# Mutations in a minibinder against an antibiotic biosynthesis monooxygenase

A tyrosine stands out among the valines and isoleucines of this binding site, offering both an aromatic ring and a hydroxyl group. It lies on a β-strand of the target, an antibiotic biosynthesis monooxygenase from Gammaproteobacteria. All structures and changes in binding described here are computed, not measured.

Target sequence, possibly one domain of the protein: MLAELRELAVSQYGCVDIQSVTEGENEITISYWNSLDEIKIWKQDERHLRAQSMGREKWYKSYQVQVVEVLKDYKG

Starting minibinder, 79 residues: MAAYFAVTLPRSGDDFVFPSSDGEPRPPRGYRRLRVEFRRGDRSFAFYLFARSKRLLRRLIRRLARKSRLRYRIEDLNQ

Predicted starting complex, target first:
């Protein structure tokens, strides 16, 4: 299930990589992208939405996504 | 390195909560406000979350960083 979503994101939606870690009831996933548009399209995929819906039915309290831009350091 | 990262908490109970998009400064009772930074070379990205346990978060972040070949830093922003 997670492996299928990872392969779909990488092969069809432009995801560069996706990594997850789990301990008990806690899971953190980071997915890596070259553009915001790719992330927006991926978030709307029905298979991805179905996996998120299953998580919401089981855990209502903290299903959240945060998108972060990579910064380049200045050399000073 | 990729230009954007999406950080997802798809199955967390109460241990981790993302702040609102406007950078909510105060964590709920029982939570610490933490900043997680990943870095590779001269590139970095950081995100904020509220966590009940810094120790638990560090264990998860260390494993993520290793899988992604990133250095990491966790900063406790509480007083």

The binder's first strand runs between two target strands and pairs with both through its backbone. Its first helix lies over target Gln19 to Glu23, while its third strand approaches target Val68, Val70 and the tyrosine, Tyr32. Every mutation is in the binder, and each mutant is built on and compared with the working design, the best sequence up to that point.

## F18L+L60N

Binder Phe18, in a loop, rests against target Gln64, Val65 and Gln66, while helix residue Leu60 contacts target Val21, Thr22, Glu23 and Ile28. Predicted affinity increases, and the mutant becomes the working design. Leu18 keeps the loop's contacts, and Asn60 hydrogen-bonds to Glu23 while still touching Ile28. A compact amide may suit this acidic neighbour, although the two mutations are not separated here.

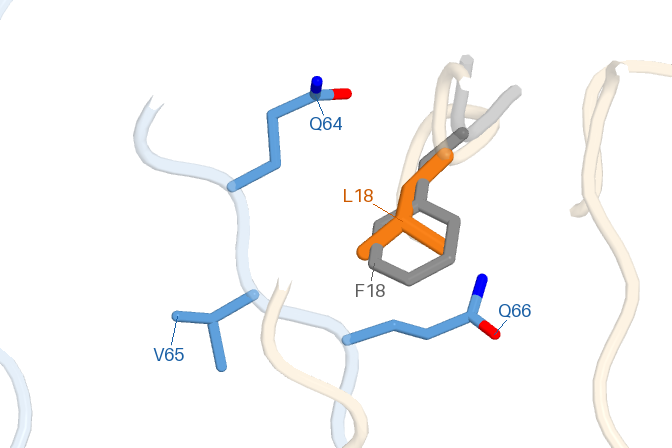
F18L beside target Gln64, Val65 and Gln66, with the old side chain gray, the new one orange and target residues blue. Throughout, dashed lines are the polar contacts of just the one model drawn; only those that persist from model to model count as bonds in the text.

## L18H+N60W

Binder Leu18 lies along target Gln64 to Gln66, and Asn60 bonds to target Glu23. The predicted affinity class is compromised, so the working design stands. His18 touches only Gln64 and loses its backbone hydrogen bond. Trp60 retains a bond to Glu23 and spreads onto target Val21, Asn26 and Glu27. The loosened loop or the bulky indole could be responsible.

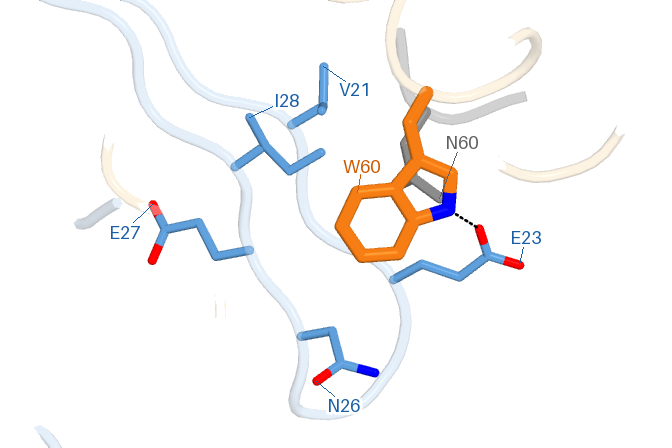
N60W with target Val21, Glu23, Asn26, Glu27 and Ile28.

## L18V+K67M

Binder Leu18, alongside target Gln64 to Gln66, changes together with helix residue Lys67, which hydrogen-bonds to the backbone of target Ser20. Modelled recognition is far poorer, and neither mutation is kept. The shorter Val18 no longer reaches Val65, and Met67 only grazes target Gln19 to Val21. Methionine cannot donate lysine's hydrogen bond, so both sites plausibly contribute.

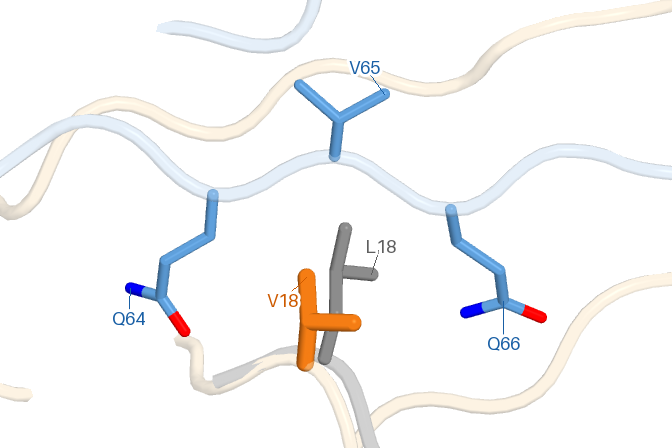
L18V with target Gln64, Val65 and Gln66.

## A3D+Y4R

In the binder's first strand, Ala3 pairs with the backbones of target Trp33 and Val70, and Tyr4 contacts target Asn34, Ser35, Leu36 and Glu69. Computed affinity decreases, and the mutant is set aside. Backbone pairing survives, and Arg4 forms a salt bridge with Glu69 but leaves Asn34 to Leu36. The ion pair may not repay the lost aromatic packing, or Asp3 may be costly to desolvate.

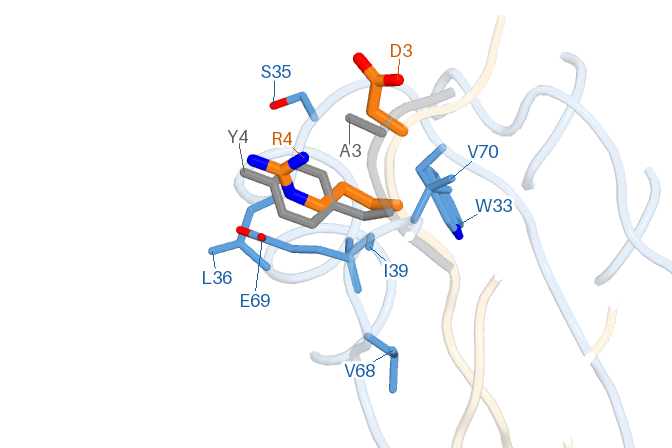
A3D+Y4R with target Trp33, Ser35, Leu36, Ile39, Glu69 and Val70.

## F45L+R59K

Phe45, on the binder's third strand, touches target Tyr32, and helix residue Arg59 forms a salt bridge with target Glu23. The expected affinity class is compromised, leaving the working design unchanged. Lys59 preserves the salt bridge, whereas Leu45 leaves Tyr32 and merely brushes target Val68. Loss of the aromatic contact is the likelier cause.

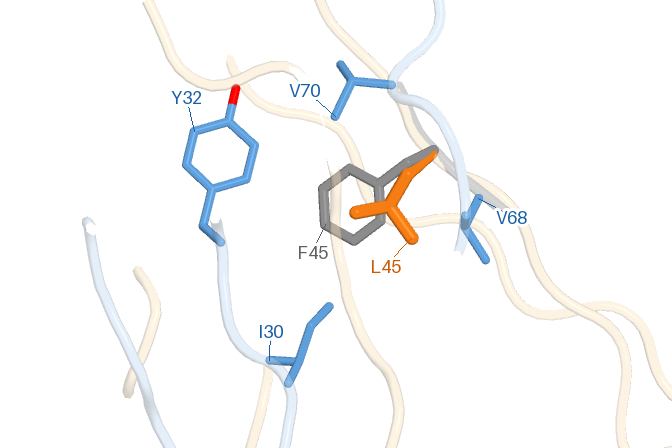
F45L with target Ile30, Tyr32, Val68 and Val70.

## A6L+P10V

Binder Ala6 pairs with the backbone of target Ser31. Pro10, ending the same strand, contacts target Glu27, Arg50, Trp59 and Ser62. Predicted recognition is poorer, and both mutations are dropped. Leu6 reaches target Ile39 and Val67, while Val10 pairs with Glu27 and touches target Tyr60 and Tyr63. Binder Phe5, Leu9 and Arg11 lose contacts, suggesting that the strand accommodates this combination at a cost.

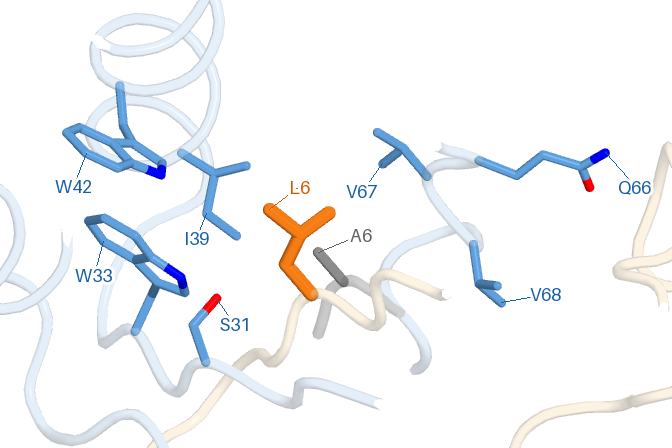
A6L with target Ser31, Trp33, Ile39, Trp42 and Val67.

## F5A

Phe5, in the binder's first strand, sits against target Tyr32 and Val68 and pairs with the Val68 backbone. Predicted affinity increases, and F5A joins the working design. Ala5 keeps the backbone bond and the Tyr32 contact, while binder Met1 and Ala2 gain contacts with the target. The large ring may have crowded this stretch, with a methyl group letting the N-terminus settle closer.

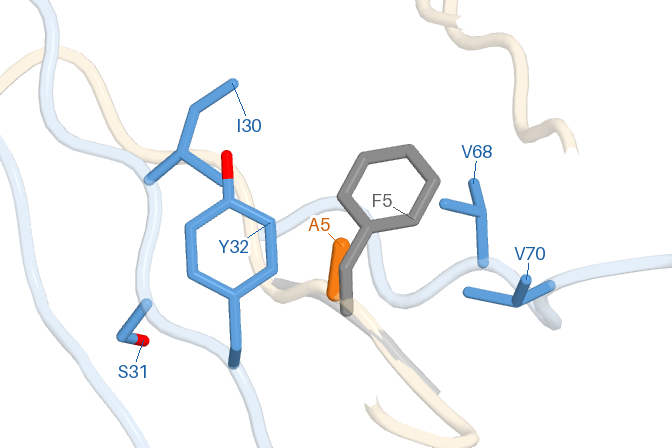
F5A with target Ile30, Ser31, Tyr32, Val68 and Val70.

## F16I+S21A

Both binder positions are loop residues: Phe16 leans on target Asn26 and Ile28, and Ser21 has no lasting partner. The computed affinity class is unaltered, and the mutant is not adopted. Ile16 meets the same residues, while Ala21 scarcely reaches target Gln64. An aliphatic side chain appears able to stand in for the ring at position 16.

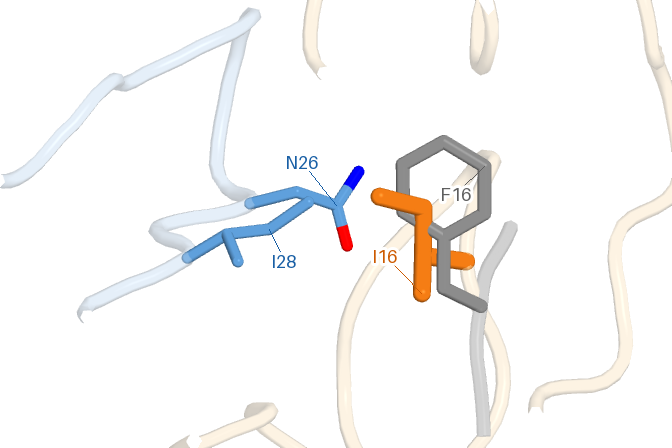
F16I with target Asn26 and Ile28.

## A2P

Ala2, in the binder's N-terminal loop, contacts target Val16, Tyr32 and Trp33. Modelled recognition is intact but no better, so alanine stays. Pro2 makes the same contacts, and nothing shifts elsewhere. Lying just ahead of the paired strand, this position probably has no need of the backbone NH that proline lacks.

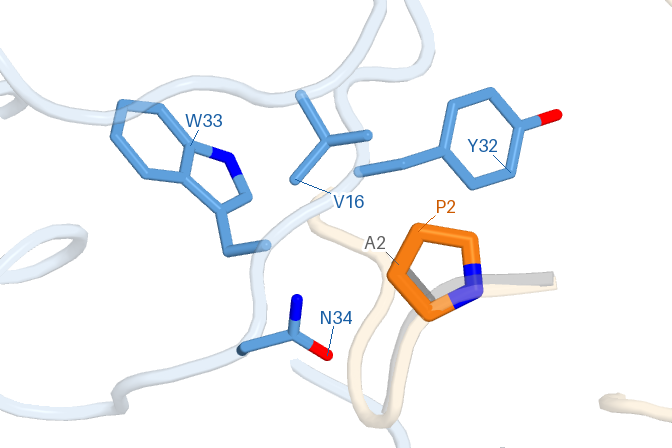
A2P with target Val16, Tyr32, Trp33 and Asn34.

## A2P+A3S

Binder Ala2, against target Val16, Tyr32 and Trp33, now changes along with Ala3, whose backbone bonds to target Trp33, Asn34 and Val70. Expected affinity is maintained, and the working design remains. These contacts persist, and Ser3 adds a side-chain hydrogen bond to Asn34. That bond may simply replace one made with water, for little net gain.

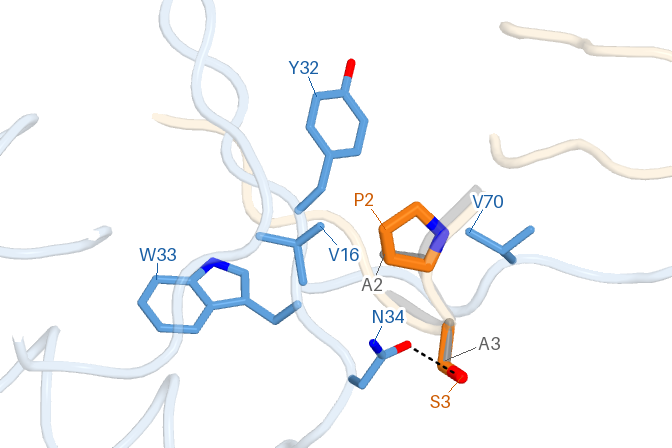
A2P+A3S with target Val16, Tyr32, Trp33, Asn34 and Val70.

## A2S+D15N

Binder Ala2 touches target Val16, Tyr32 and Trp33, and loop residue Asp15 hydrogen-bonds to target Asn26. The predicted affinity class is improved, and both mutations are carried forward. Ser2 gives up Val16 but bonds to the Trp33 backbone, while Asn15 keeps the Asn26 bond without a charge. Binder Leu9 and Arg11 gain backbone pairing with target Gln64 and Ser62, as pairing with target Glu25 and Glu27 is lost. Either the new hydroxyl or removal of an acid near these glutamates could explain the gain.

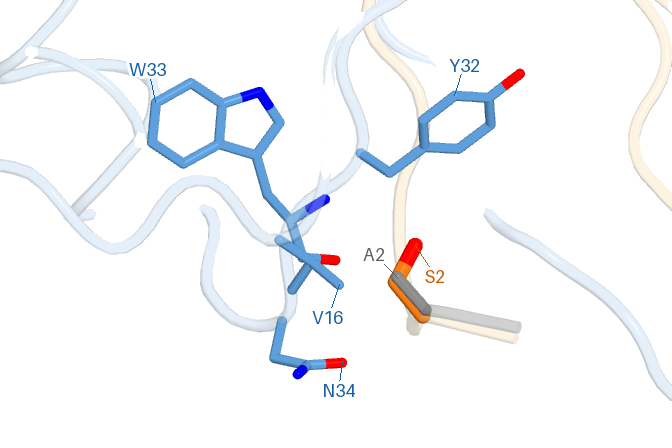
A2S with target Val16, Tyr32, Trp33 and Asn34.

## P10A+S21A

Binder Pro10 now rests against target Glu27 and Tyr63, and Ser21 still lacks a stable contact. Computed recognition is essentially unchanged, and neither mutation is retained. Ala10 pairs with the Glu27 backbone and touches target Tyr60 and Tyr63, while Ala21 stays free. The added pairing may be offset by the loss of proline's rigidity, or of the contact between binder Leu9 and target Ile28.

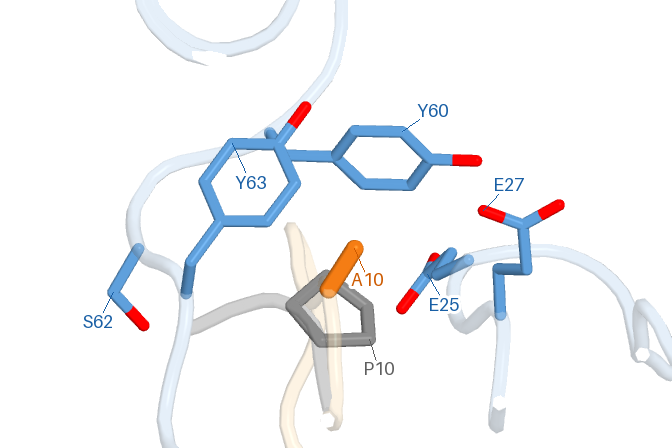
P10A with target Glu25, Glu27, Tyr60, Ser62 and Tyr63.

## N15D+F45V

Binder Asn15 bonds to target Asn26, and Phe45 now spans target Ile30, Tyr32, Val68 and Val70. Predicted affinity decreases sharply, and the mutant is discarded. Asp15 hardly meets Asn26, and Val45 reaches only the valines. Valine is probably too short to cover this hydrophobic patch, although the restored charge at position 15 may share the blame.

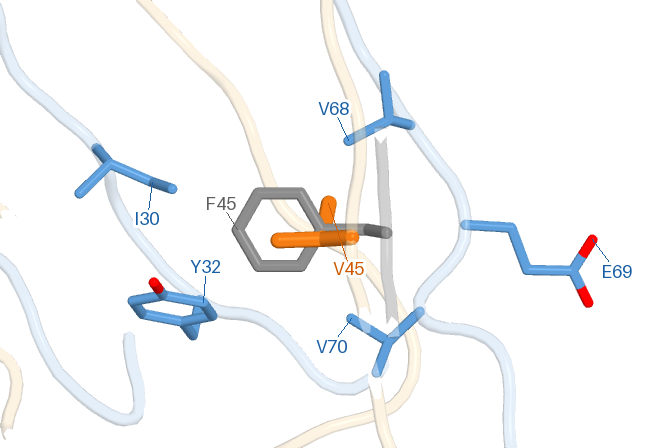
F45V with target Ile30, Tyr32, Val68, Glu69 and Val70.

## N60L

Binder Asn60, which touches target Val21 and hydrogen-bonds to target Glu23, reverts to its starting identity. The modelled affinity class is compromised, so asparagine stays. Leu60 contacts target Val21, Glu23 and Ile28 but cannot form the hydrogen bond. This mutant isolates position 60 and suggests that a small polar partner for Glu23 is worth more than extra hydrophobic contact.

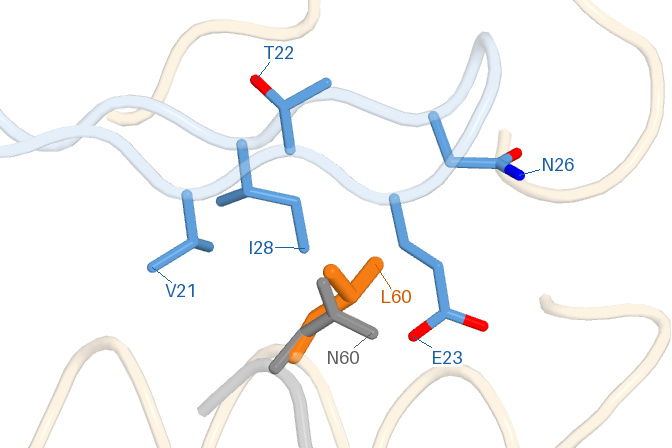
N60L with target Val21, Thr22, Glu23, Asn26 and Ile28.

## V7W+A46Y

Val7, in the binder's first strand, pairs with the backbone of target Gln66, while Ala46, in the third, only skims target Val68. Predicted recognition is far poorer, and the working design is retained. Trp7 keeps the pairing and reaches target Ile28, but Tyr46 makes only glancing contact. Binder Leu64 loses Ile28 and Asn60 loses target Val21, so the added bulk may wedge the helix away.

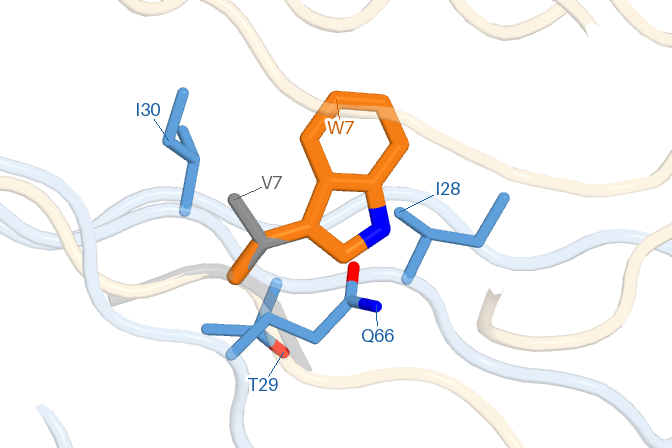
V7W with target Ile28, Thr29, Ile30 and Gln66.

## A3P+F45V

The backbone of binder Ala3 bonds to target Trp33, Asn34 and Val70, and Phe45 covers the patch around target Tyr32. Computed affinity falls steeply, and neither mutation is kept. Pro3, which has no amide hydrogen and restricts the backbone, loses the bonds to Trp33 and Asn34. Val45 again gives up target Ile30 and Tyr32. Both F45V mutants fare very badly, which implicates the missing ring without isolating it.

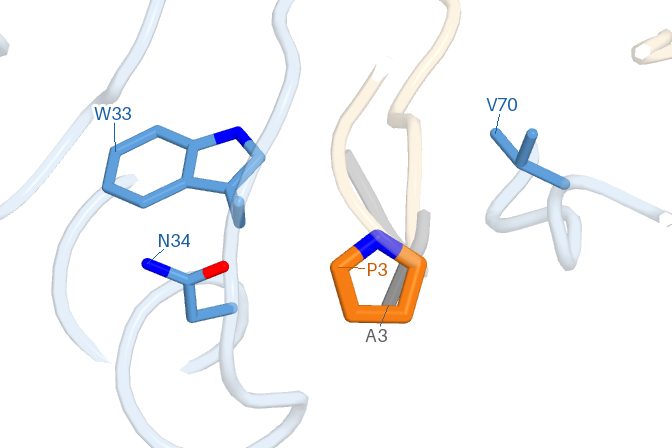
A3P with target Trp33, Asn34 and Val70.

## A6L+P10F

Binder Ala6 pairs with target Ser31, and Pro10 contacts target Glu27 and Tyr63. The expected affinity class is unaltered, and the working design stands. Leu6 reaches target Ile39, Lys43 and Val65, and Phe10 adds backbone pairing with Glu27, but binder Ser2 and Leu9 lose contacts. Gains and losses may cancel. Leu6 is tolerated here, so the decline with A6L+P10V may reflect Val10 or the earlier background.

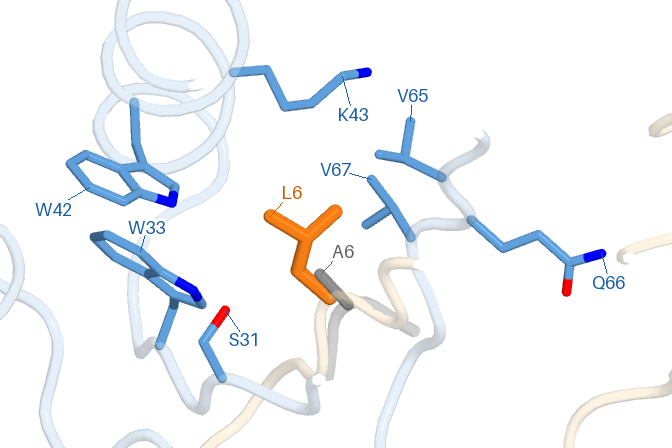
A6L with target Ser31, Trp33, Trp42, Lys43 and Val65.

## The final design

The best design is F18L+L60N+F5A+A2S+D15N, which is predicted to bind far better than the starting sequence, through a confidently modelled interface.

Final sequence: MSAYAAVTLPRSGDNFVLPSSDGEPRPPRGYRRLRVEFRRGDRSFAFYLFARSKRLLRRNIRRLARKSRLRYRIEDLNQ

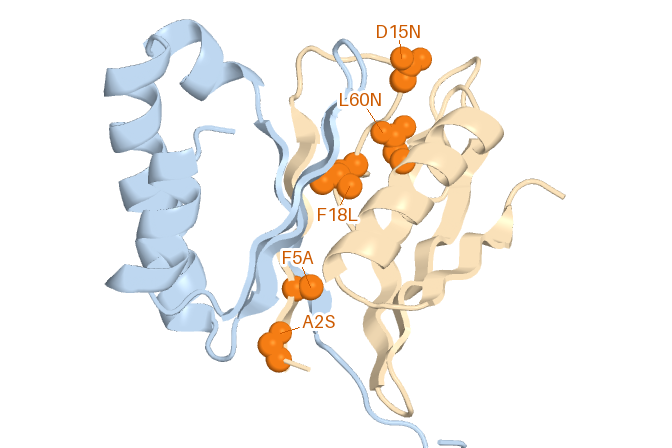
The final complex, with the target pale blue, the binder pale orange and side chains that differ from the start as orange spheres.

The predictions favor a binder whose residues 3 to 11 pair by backbone with target Thr29 to Trp33 on one side and Ser62 to Val70 on the other. In this binder segment, alanine is preferred to phenylalanine at position 5. Position 3 accepts alanine or serine, and paired mutations argue for keeping aromatic Tyr4 and modestly sized Val7.

Elsewhere on the binder, they favor an aromatic ring at 45 over target Ile30, Tyr32, Val68 and Val70, and a small amide at 60 facing target Glu23. Serine at 2, neutral asparagine at 15, leucine at 18 and hydrogen-bonding lysine at 67 also appear favorable, although these, like Phe45, are judged only from double mutants. Positions 10, 16 and 21 tolerate some variation.

The changes to avoid are those that accompany predicted losses: proline or charge in the strand at positions 3 and 4, large rings at 7 and 46 together, a smaller side chain at 45, and nonpolar replacements at 60 or 67. Extra contact alone does not reliably raise predicted affinity for this target.